# An antibody Fv against a bacterial putative pre-16S rRNA nuclease

The starting design was an antibody Fv set against a helix and neighbouring loops of a bacterial putative pre-16S rRNA nuclease.

Target: MPPIRTFLCFDFGLSNIGVAVGNTLIGQARPIAILPASNGKPDWLTVQALVDEWNPSALVVGNPLGESGEATELSEKAARFARQLHGRLSLEVKLCDERFSSKEAKSRARDAGHKGDYAKQPIDDLAAAIILESYLQLEA

Starting design: VH: QVQLVQSGAEVKKPGASVKVSCKAFGYTRRNLGIHWVRQAPGQGLEWVGWIGHDDPYKNYAQKFQGRVTMTRDTSISTAYMELSRLRSDDTAVYYCARAGRRRRGIRIWGQGTMVTVSS VL: DIQMTQSPSSVSASVGDRVTIACRASESIDYFVNWYQQRPGKAPQLLIYAASKLASGVPSRFSGSGSGTDFTLTINSLQPEDFATYYCQQYDDYEHTFGGGTKLEIK

A model of the two together, with the target as the first chain:
Amino acid sequence: MPPIRTFLCFDFGLSNIGVAVGNTLIGQARPIAILPASNGKPDWLTVQALVDEWNPSALVVGNPLGESGEATELSEKAARFARQLHGRLSLEVKLCDERFSSKEAKSRARDAGHKGDYAKQPIDDLAAAIILESYLQLEA
Amino acid sequence: QVQLVQSGAEVKKPGASVKVSCKAFGYTRRNLGIHWVRQAPGQGLEWVGWIGHDDPYKNYAQKFQGRVTMTRDTSISTAYMELSRLRSDDTAVYYCARAGRRRRGIRIWGQGTMVTVSS
Amino acid sequence: DIQMTQSPSSVSASVGDRVTIACRASESIDYFVNWYQQRPGKAPQLLIYAASKLASGVPSRFSGSGSGTDFTLTINSLQPEDFATYYCQQYDDYEHTFGGGTKLEIK
């Protein structure tokens, strides 16, 4: 039987980084953490602990391109974060287009009763889950 | 216990290519890649590149871009490094290596493969 | 790519001495530095990871410190088996560059 592959996905942000986990068997992802960040820099001990816990086959980072697919300052910082994940953890890291995942995350949160104050109740981990589900569908 | 075993020593002429193999024995995590590191006689360590578990992920030091190709055959747990257009200053011991289970630095090293490039 | 400048290139010391070896990174790399020991004719062996954490089985006389750009490896109470070459290595980014090495010789 083909092996089940586990992925962690990061929704990169300057203040928060959302984290989700998923696998190739189910093709669904679930939010597992929102990491505080200082100008895009999380606590790397926490990142390492998540990787140790889940033992992923590879990592996915949302690529926050502009609406027309152009690079932005945020997308450049996300790419540097992906390079650091690759170097620091010796894992494959894939960038995944996230241009529509934020709208879907907000929609899912509203359907579950979220009041829309994302600064008070962030949904970055849900956004990571949506990104990862999109990636898993393309991987299939 | 994980062990990396490399192919034997090679003697090559300038302009030729060499392909070094690195076979993993014991329990190994499928998601860990293989580093290649070389050391010229009497010199320091030099990172050549890395190949991941899933194609197409290969990352080469800029010095070797265009001359090195890393491949693997997961069915026999073997990674390969091929270096083309050899020069005398490519004479070195070539190591394959990987991180341990907890990704805490490069812990597991092959025995090294001496590649000698001479006329 | 990130360059690692290691000093000194060699040091002579006696059993029982305290030895310190330095590495400087060309840009900030937080604590993402490893240290390796290489005995003659052998493959390198990991001593320190994450700048300061001892690898499994490494004696406590070895210690590492530093963050940002400046890192040190310290060997307290040098033993005969410690006469080897030591390398730092950064792993912050795609290229994992090594320092030039420090050969530790018996005086």
């Amino acid at each position: 039987m083909p092996p089940i592959r586990t992925f962690l996905c990061f929704d990169f942000g300057l203040s928060n980084i959302g984290v989700a986990v998923g696998n190739t068997l189910i093709g669904q992802a679930r939010p597992i953490a929102i990491l505080p960040a200082s100008n895009g820099k999380p606590d790397w001990l926490t990142v390492q602990a998540l990787v140790d816990e889940w033992n992923p086959s590879a990592l996915v980072v949302g690529n926050p391109l502009g609406e027309s697919g152009e690079a932005t300052e945020l997308s450049e910082k996300a790419a540097r974060f992906a390079r650091q994940l690759h170097g620091r953890l010796s894992l494959e890291v894939k960038l995944c287009d996230e241009r529509f995942s934020s709208k879907e995350a907000k929609s899912r949160a509203r359907d579950a009763g979220h009041k829309g104050d994302y600064a008070k109740q962030p949904i970055d981990d849900l956004a990571a889950a949506i990104i990862l589900e999109s990636y898993l569908q393309l991987e299939a | 216990q994980v062990q990396l075993v490399q192919s034997g020593a090679e003697v090559k002429k300038p302009g030729a290519s060499v392909k070094v193999s690195c076979k993993a024995f014991g329990y190994t995590r499928r998601n860990l890649g293989i580093h290649w590191v070389r050391q010229a006689p009497g010199q320091g360590l030099e990172w050549v590149g890395w190949i991941g578990h899933d194609d197409p992920y290969k990352n080469y030091a800029q010095k070797f871009q265009g001359r090195v190709t890393m491949t693997r055959d997961t069915s026999i747990s073997t990674a390969y490094m091929e270096l083309s257009r050899l020069r005398s200053d490519d004479t070195a011991v070539y190591y394959c290596a990987r991180a341990g289970r907890r990704r805490r630095g490069i812990r597991i090293w092959g025995q090294g493969t001496m590649v000698t490039v001479s006329s | 790519d990130i360059q690692m400048t290691q000093s000194p290139s060699s040091v002579s010391a006696s059993v029982g001495d305290r030895v310190t070896i330095a590495c400087r990174a060309s840009e900030s790399i937080d604590y993402f530095v490893n240290w390796y020991q290489q005995r003659p004719g052998k493959a390198p062996q990991l001593l320190i990871y994450a700048a300061s954490k001892l690898a499994s089985g490494v004696p406590s006389r070895f210690s590492g410190s530093g963050s940002g750009t400046d890192f040190t490896l310290t060997i307290n109470s040098l033993q005969p088996e410690d006469f080897a070459t030591y390398y730092c290595q950064q792993y912050d980014d795609y290229e994992h560059t090594f320092g030039g090495g420090t050969k530790l010789e018996i005086k």

Residues are numbered sequentially along each chain. Every structure and outcome came from computational prediction, and nothing was measured in a lab.

VL covered the target helix carrying R83, H86, G87 and R88. VL D30 and D92 formed salt bridges with target R88, and VL D93 with target R83, while VL F32 rested against target W44 and R88. VH W50 and Y57 lay against the target's loop residue E92, with the like-charged VH D54 nearby.

## CDR-H2 and the VL loops

The first variant, VH Y57->R with VL Y91->F, came out behind the starting design in the prediction. Arginine lost the tyrosine's packing against target E92, whereas phenylalanine kept both the packing and the backbone hydrogen bond with target R88. This pair alone could not show which substitution was responsible, and neither was kept.

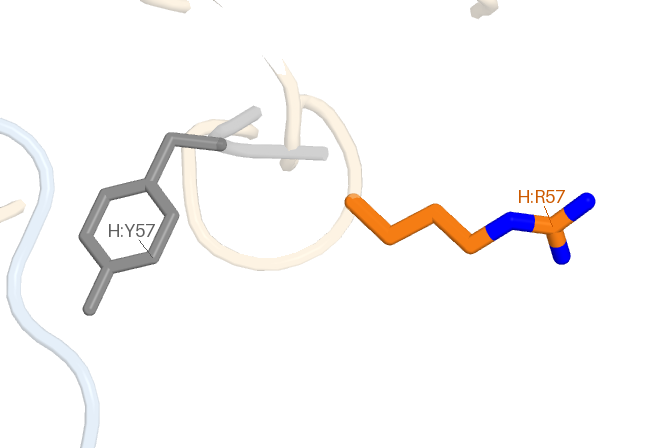
VH Y57->R, with the old binder overlaid on the new pose, the old side chain gray and the new orange; target residues, otherwise blue, were too distant to draw. These views use one predicted model apiece and draw its polar contacts as dashes; the description keeps to bonds found in a majority of the models.

VL K53->L was predicted to bind about as well as the parent, still the starting design. The lysine had only grazed target L45, and leucine found no lasting contact, suggesting a peripheral position.

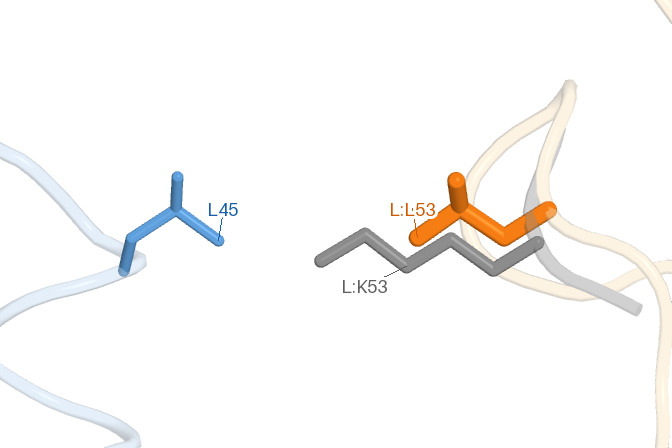
VL K53->L beside target L45.

Combining VH I106->M with VL Y94->R left the prediction level. VH position 106, in CDR-H3, had no stable contact before or after. The new VL arginine lay against target R83 and H86 as tyrosine had, so that contact did not appear to need a ring.

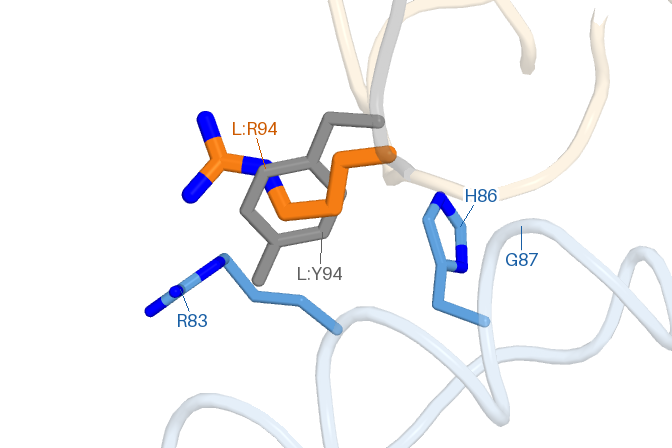
VL Y94->R with target R83, H86 and G87.

VH D55->R with VL Y31->F also came out even in the prediction. The aspartate had brushed target E92, while arginine formed a salt bridge with target E139 but approached the positive target R5. VL F31 turned a glancing contact with target W44 into packing. Repulsion may have offset these gains.

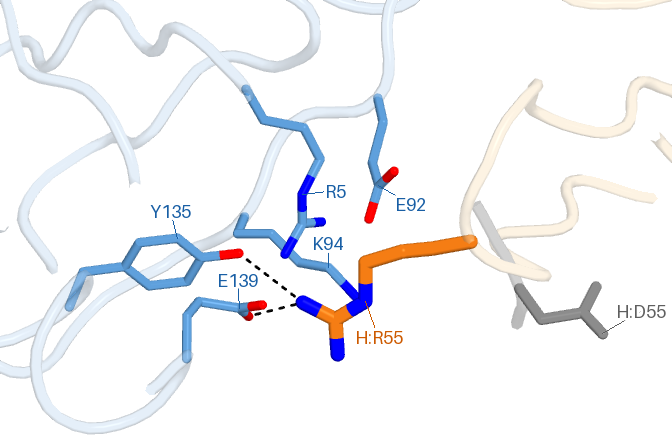
VH D55->R among target R5, E92, K94, Y135 and E139.

For VL Y91->V, predicted binding was essentially unchanged. Valine gave up the ring's packing against target R88 but preserved the backbone hydrogen bond, and VL E27 and D92 gained contacts along the same helix. The ring seemed dispensable, perhaps because those contacts compensated.

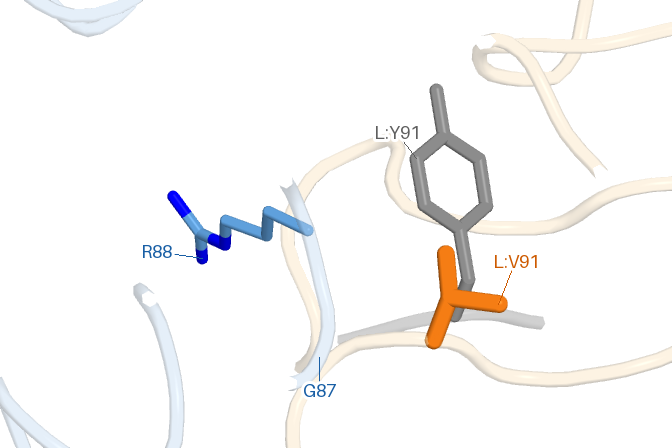
VL Y91->V next to target G87 and R88.

On its own, VH Y57->R was predicted to bind much like the parent. Packing against target E92 again disappeared, this time along with the salt bridge from VH D54 to target R5. The first variant's setback therefore pointed to VL Y91->F or to the combination, although the phenylalanine's contacts offered no explanation.

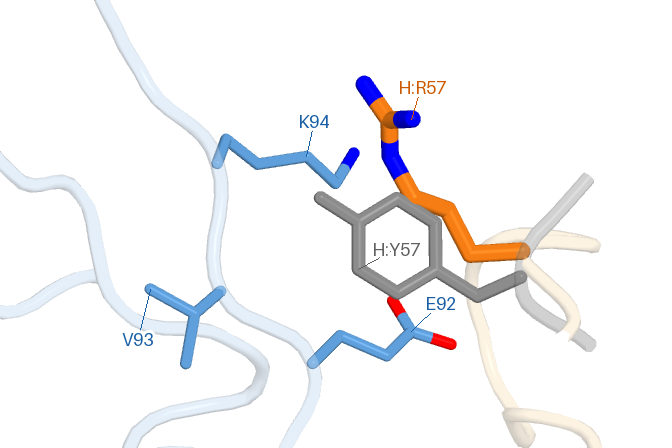
VH Y57->R near target E92, V93 and K94.

## CDR-H1, CDR-L3 and the CDR-L2 edge

A variant carrying VH N31->I and VL D93->W came out neither ahead nor behind in the prediction. Isoleucine lost the hydrogen bond to the backbone of target P56. Tryptophan exchanged the salt bridge with target R83 for packing across target R80, R83 and Q84, so broader surface contact may have balanced the polar losses.

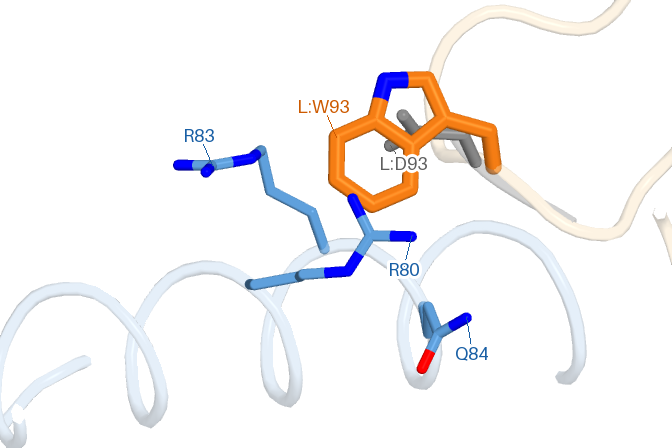
VL D93->W against target R80, R83 and Q84.

VL K53->N made no clear difference to predicted binding. Like leucine, asparagine lost the faint contact with target L45, supporting the view that this position contributed little. The starting design remained the parent.

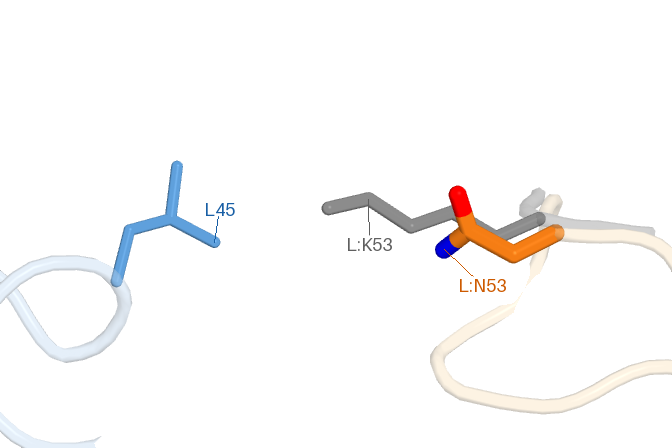
VL K53->N beside target L45.

## Around target E92 and the adjacent helix

VH G52->N with VH Y57->D was on a par with the parent in the prediction. Asparagine hydrogen-bonded to target E92, which glycine had scarcely reached. However, VH D57 and D55 both sat close to that glutamate, VH W50 stopped packing against it, and VH D54 lost its bonds to target R5 and E92. Crowded negative charge may have cancelled the new bond's benefit.

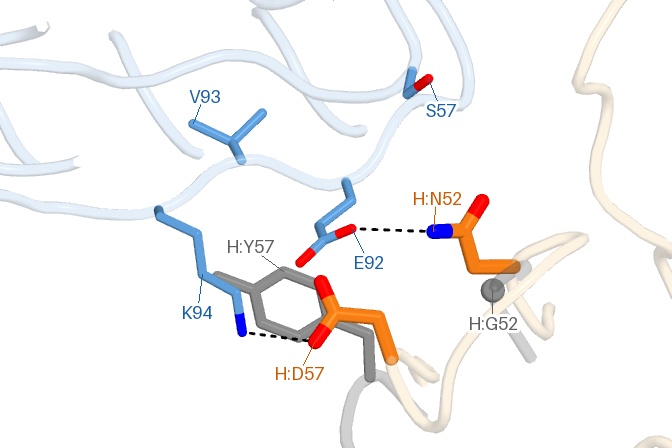
VH Y57->D and G52->N with target S57, E92, V93 and K94.

With VL Y91->D and VL Y94->H together, the Fv was predicted to bind worse. Histidine retained the packing against target R83 and H86. Aspartate kept the backbone bond to target R88 but lost the packing there. Valine had lost that packing without penalty, so a cost of partly burying a charge was one possible explanation, though neither substitution was tested alone.

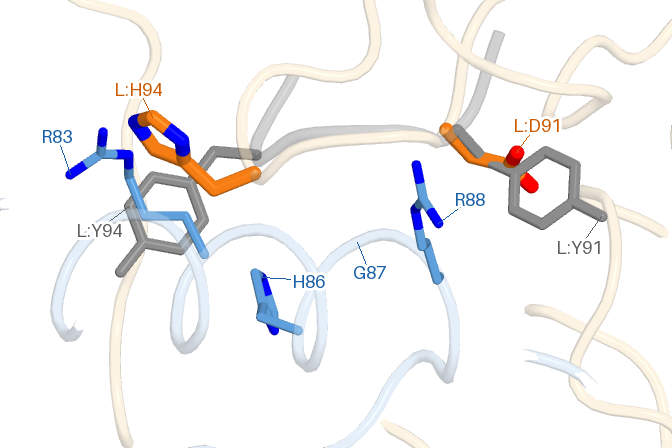
VL Y94->H and Y91->D with target R83, H86, G87 and R88.

VH D54->Q came out level in the prediction. Glutamine only skimmed target R5 and E92, giving up the salt bridge to the former and the backbone hydrogen bond to the latter. Removing a negative charge near target E92 may have repaid those losses.

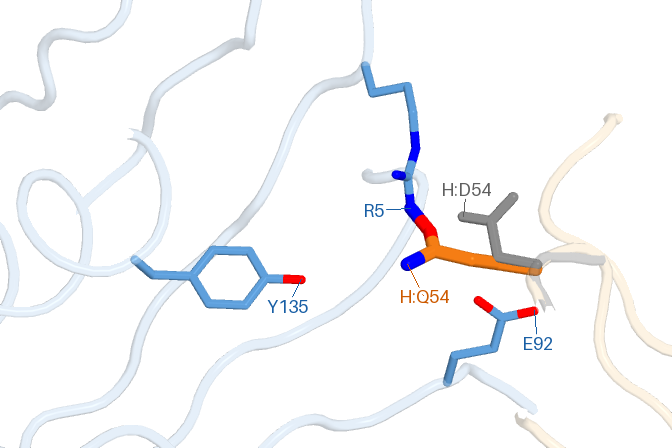
VH D54->Q near target R5, E92 and Y135.

VH D55->S with VL Y94->V came out ahead in the prediction. Serine hydrogen-bonded to target E92, which aspartate had hardly touched, while valine maintained the packing against target R83 and H86. Elsewhere, VH H35 gained a hydrogen bond to target S90, and VH R102 a salt bridge with target D52. A neutral donor plausibly suited the glutamate better than another acid, but the credit belonged to the pair, which was carried forward as the new parent.

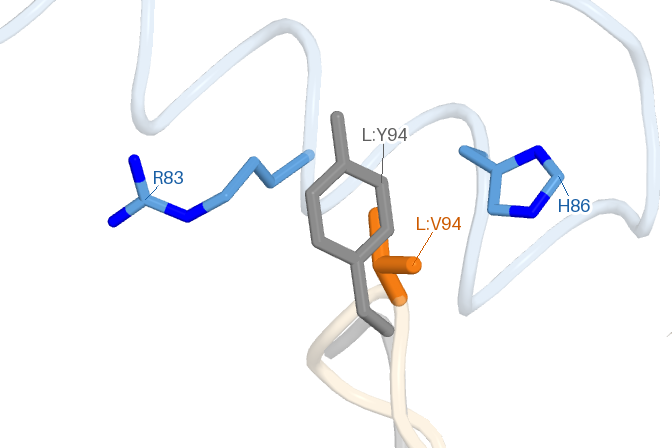
VL Y94->V against target R83 and H86.

Added to this parent, VH G52->N gave a variant predicted to bind better. Glycine had made no consistent contact, whereas asparagine supplied another hydrogen bond to target E92. VH Y57 also gained a hydrogen bond to the backbone of target V93, although the VH R102 salt bridge was lost. Here the asparagine had VH S55 and Y57 as neighbours instead of two aspartates, which may explain the contrast with its earlier appearance. This variant became the parent.

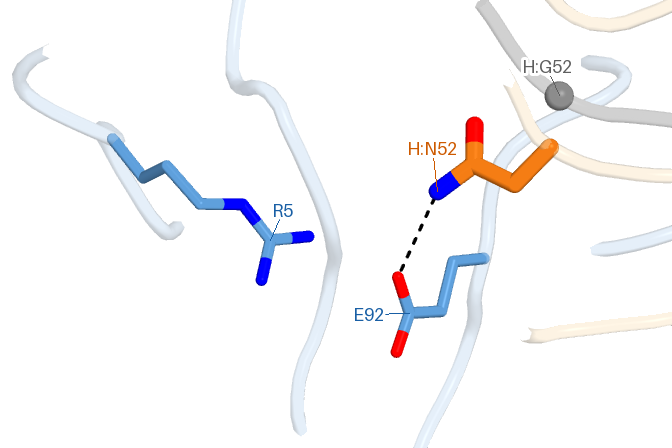
VH G52->N with target R5 and E92.

## CDR-H1 and CDR-H3

VH R30->L with VH R103->I matched the parent in the prediction and was not kept. Leucine lost the hydrogen bond and packing with target N55, and isoleucine lost the packing against target L89 and L91. Nothing evident replaced these contacts, suggesting that they carried little weight.

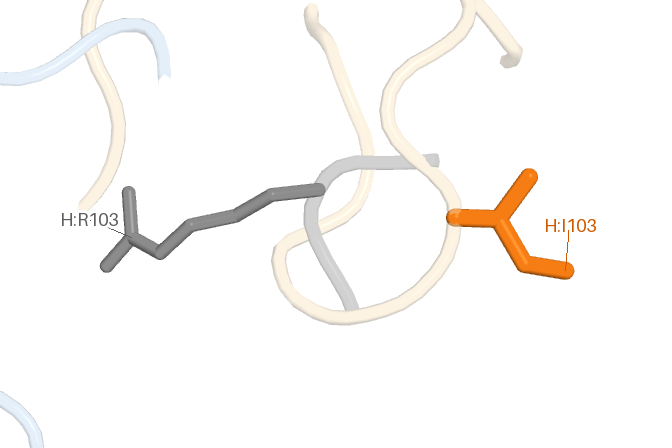
VH R103->I, with the old binder overlaid on the new pose and no target residue near enough to draw.

## The whole interface

The best design carried VH G52->N, VH D55->S and VL Y94->V, and came out far ahead of the start in a confidently predicted complex.

Final design: VH: QVQLVQSGAEVKKPGASVKVSCKAFGYTRRNLGIHWVRQAPGQGLEWVGWINHDSPYKNYAQKFQGRVTMTRDTSISTAYMELSRLRSDDTAVYYCARAGRRRRGIRIWGQGTMVTVSS VL: DIQMTQSPSSVSASVGDRVTIACRASESIDYFVNWYQQRPGKAPQLLIYAASKLASGVPSRFSGSGSGTDFTLTINSLQPEDFATYYCQQYDDVEHTFGGGTKLEIK

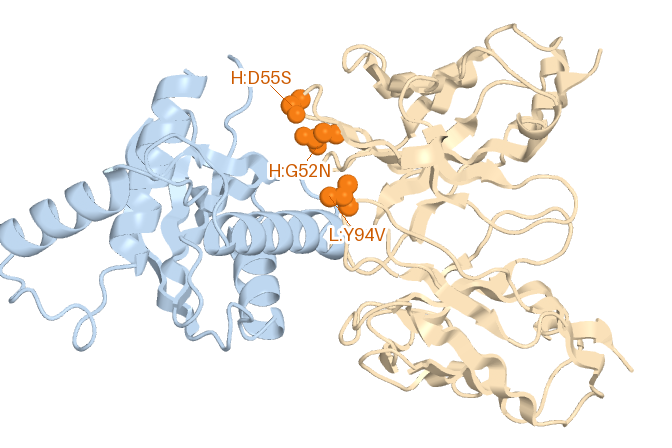
The final complex, with the target pale blue, the binder pale orange and side chains differing from the start as orange spheres.

The predictions favored small, neutral hydrogen-bond donors around target E92, supplied by VH N52 and S55 and flanked by aromatic VH W50 and Y57. Of the retained substitutions, only the asparagine's benefit was isolated.

Along the target helix, the favored design paired acidic VL E27, D93 and D92 with target R80, R83 and R88, respectively. VL F32 provided aromatic packing, VL Y91 and H96 bonded to the target backbone, and a compact valine sufficed at VL position 94. VL position 53 and the arginines at VH positions 30 and 103 appeared tolerant of change.

The predictions suggested avoiding a cluster of acids beside target E92. They also argued for care at VL Y91: valine was tolerated, but both variants that fell behind had changed this residue alongside another.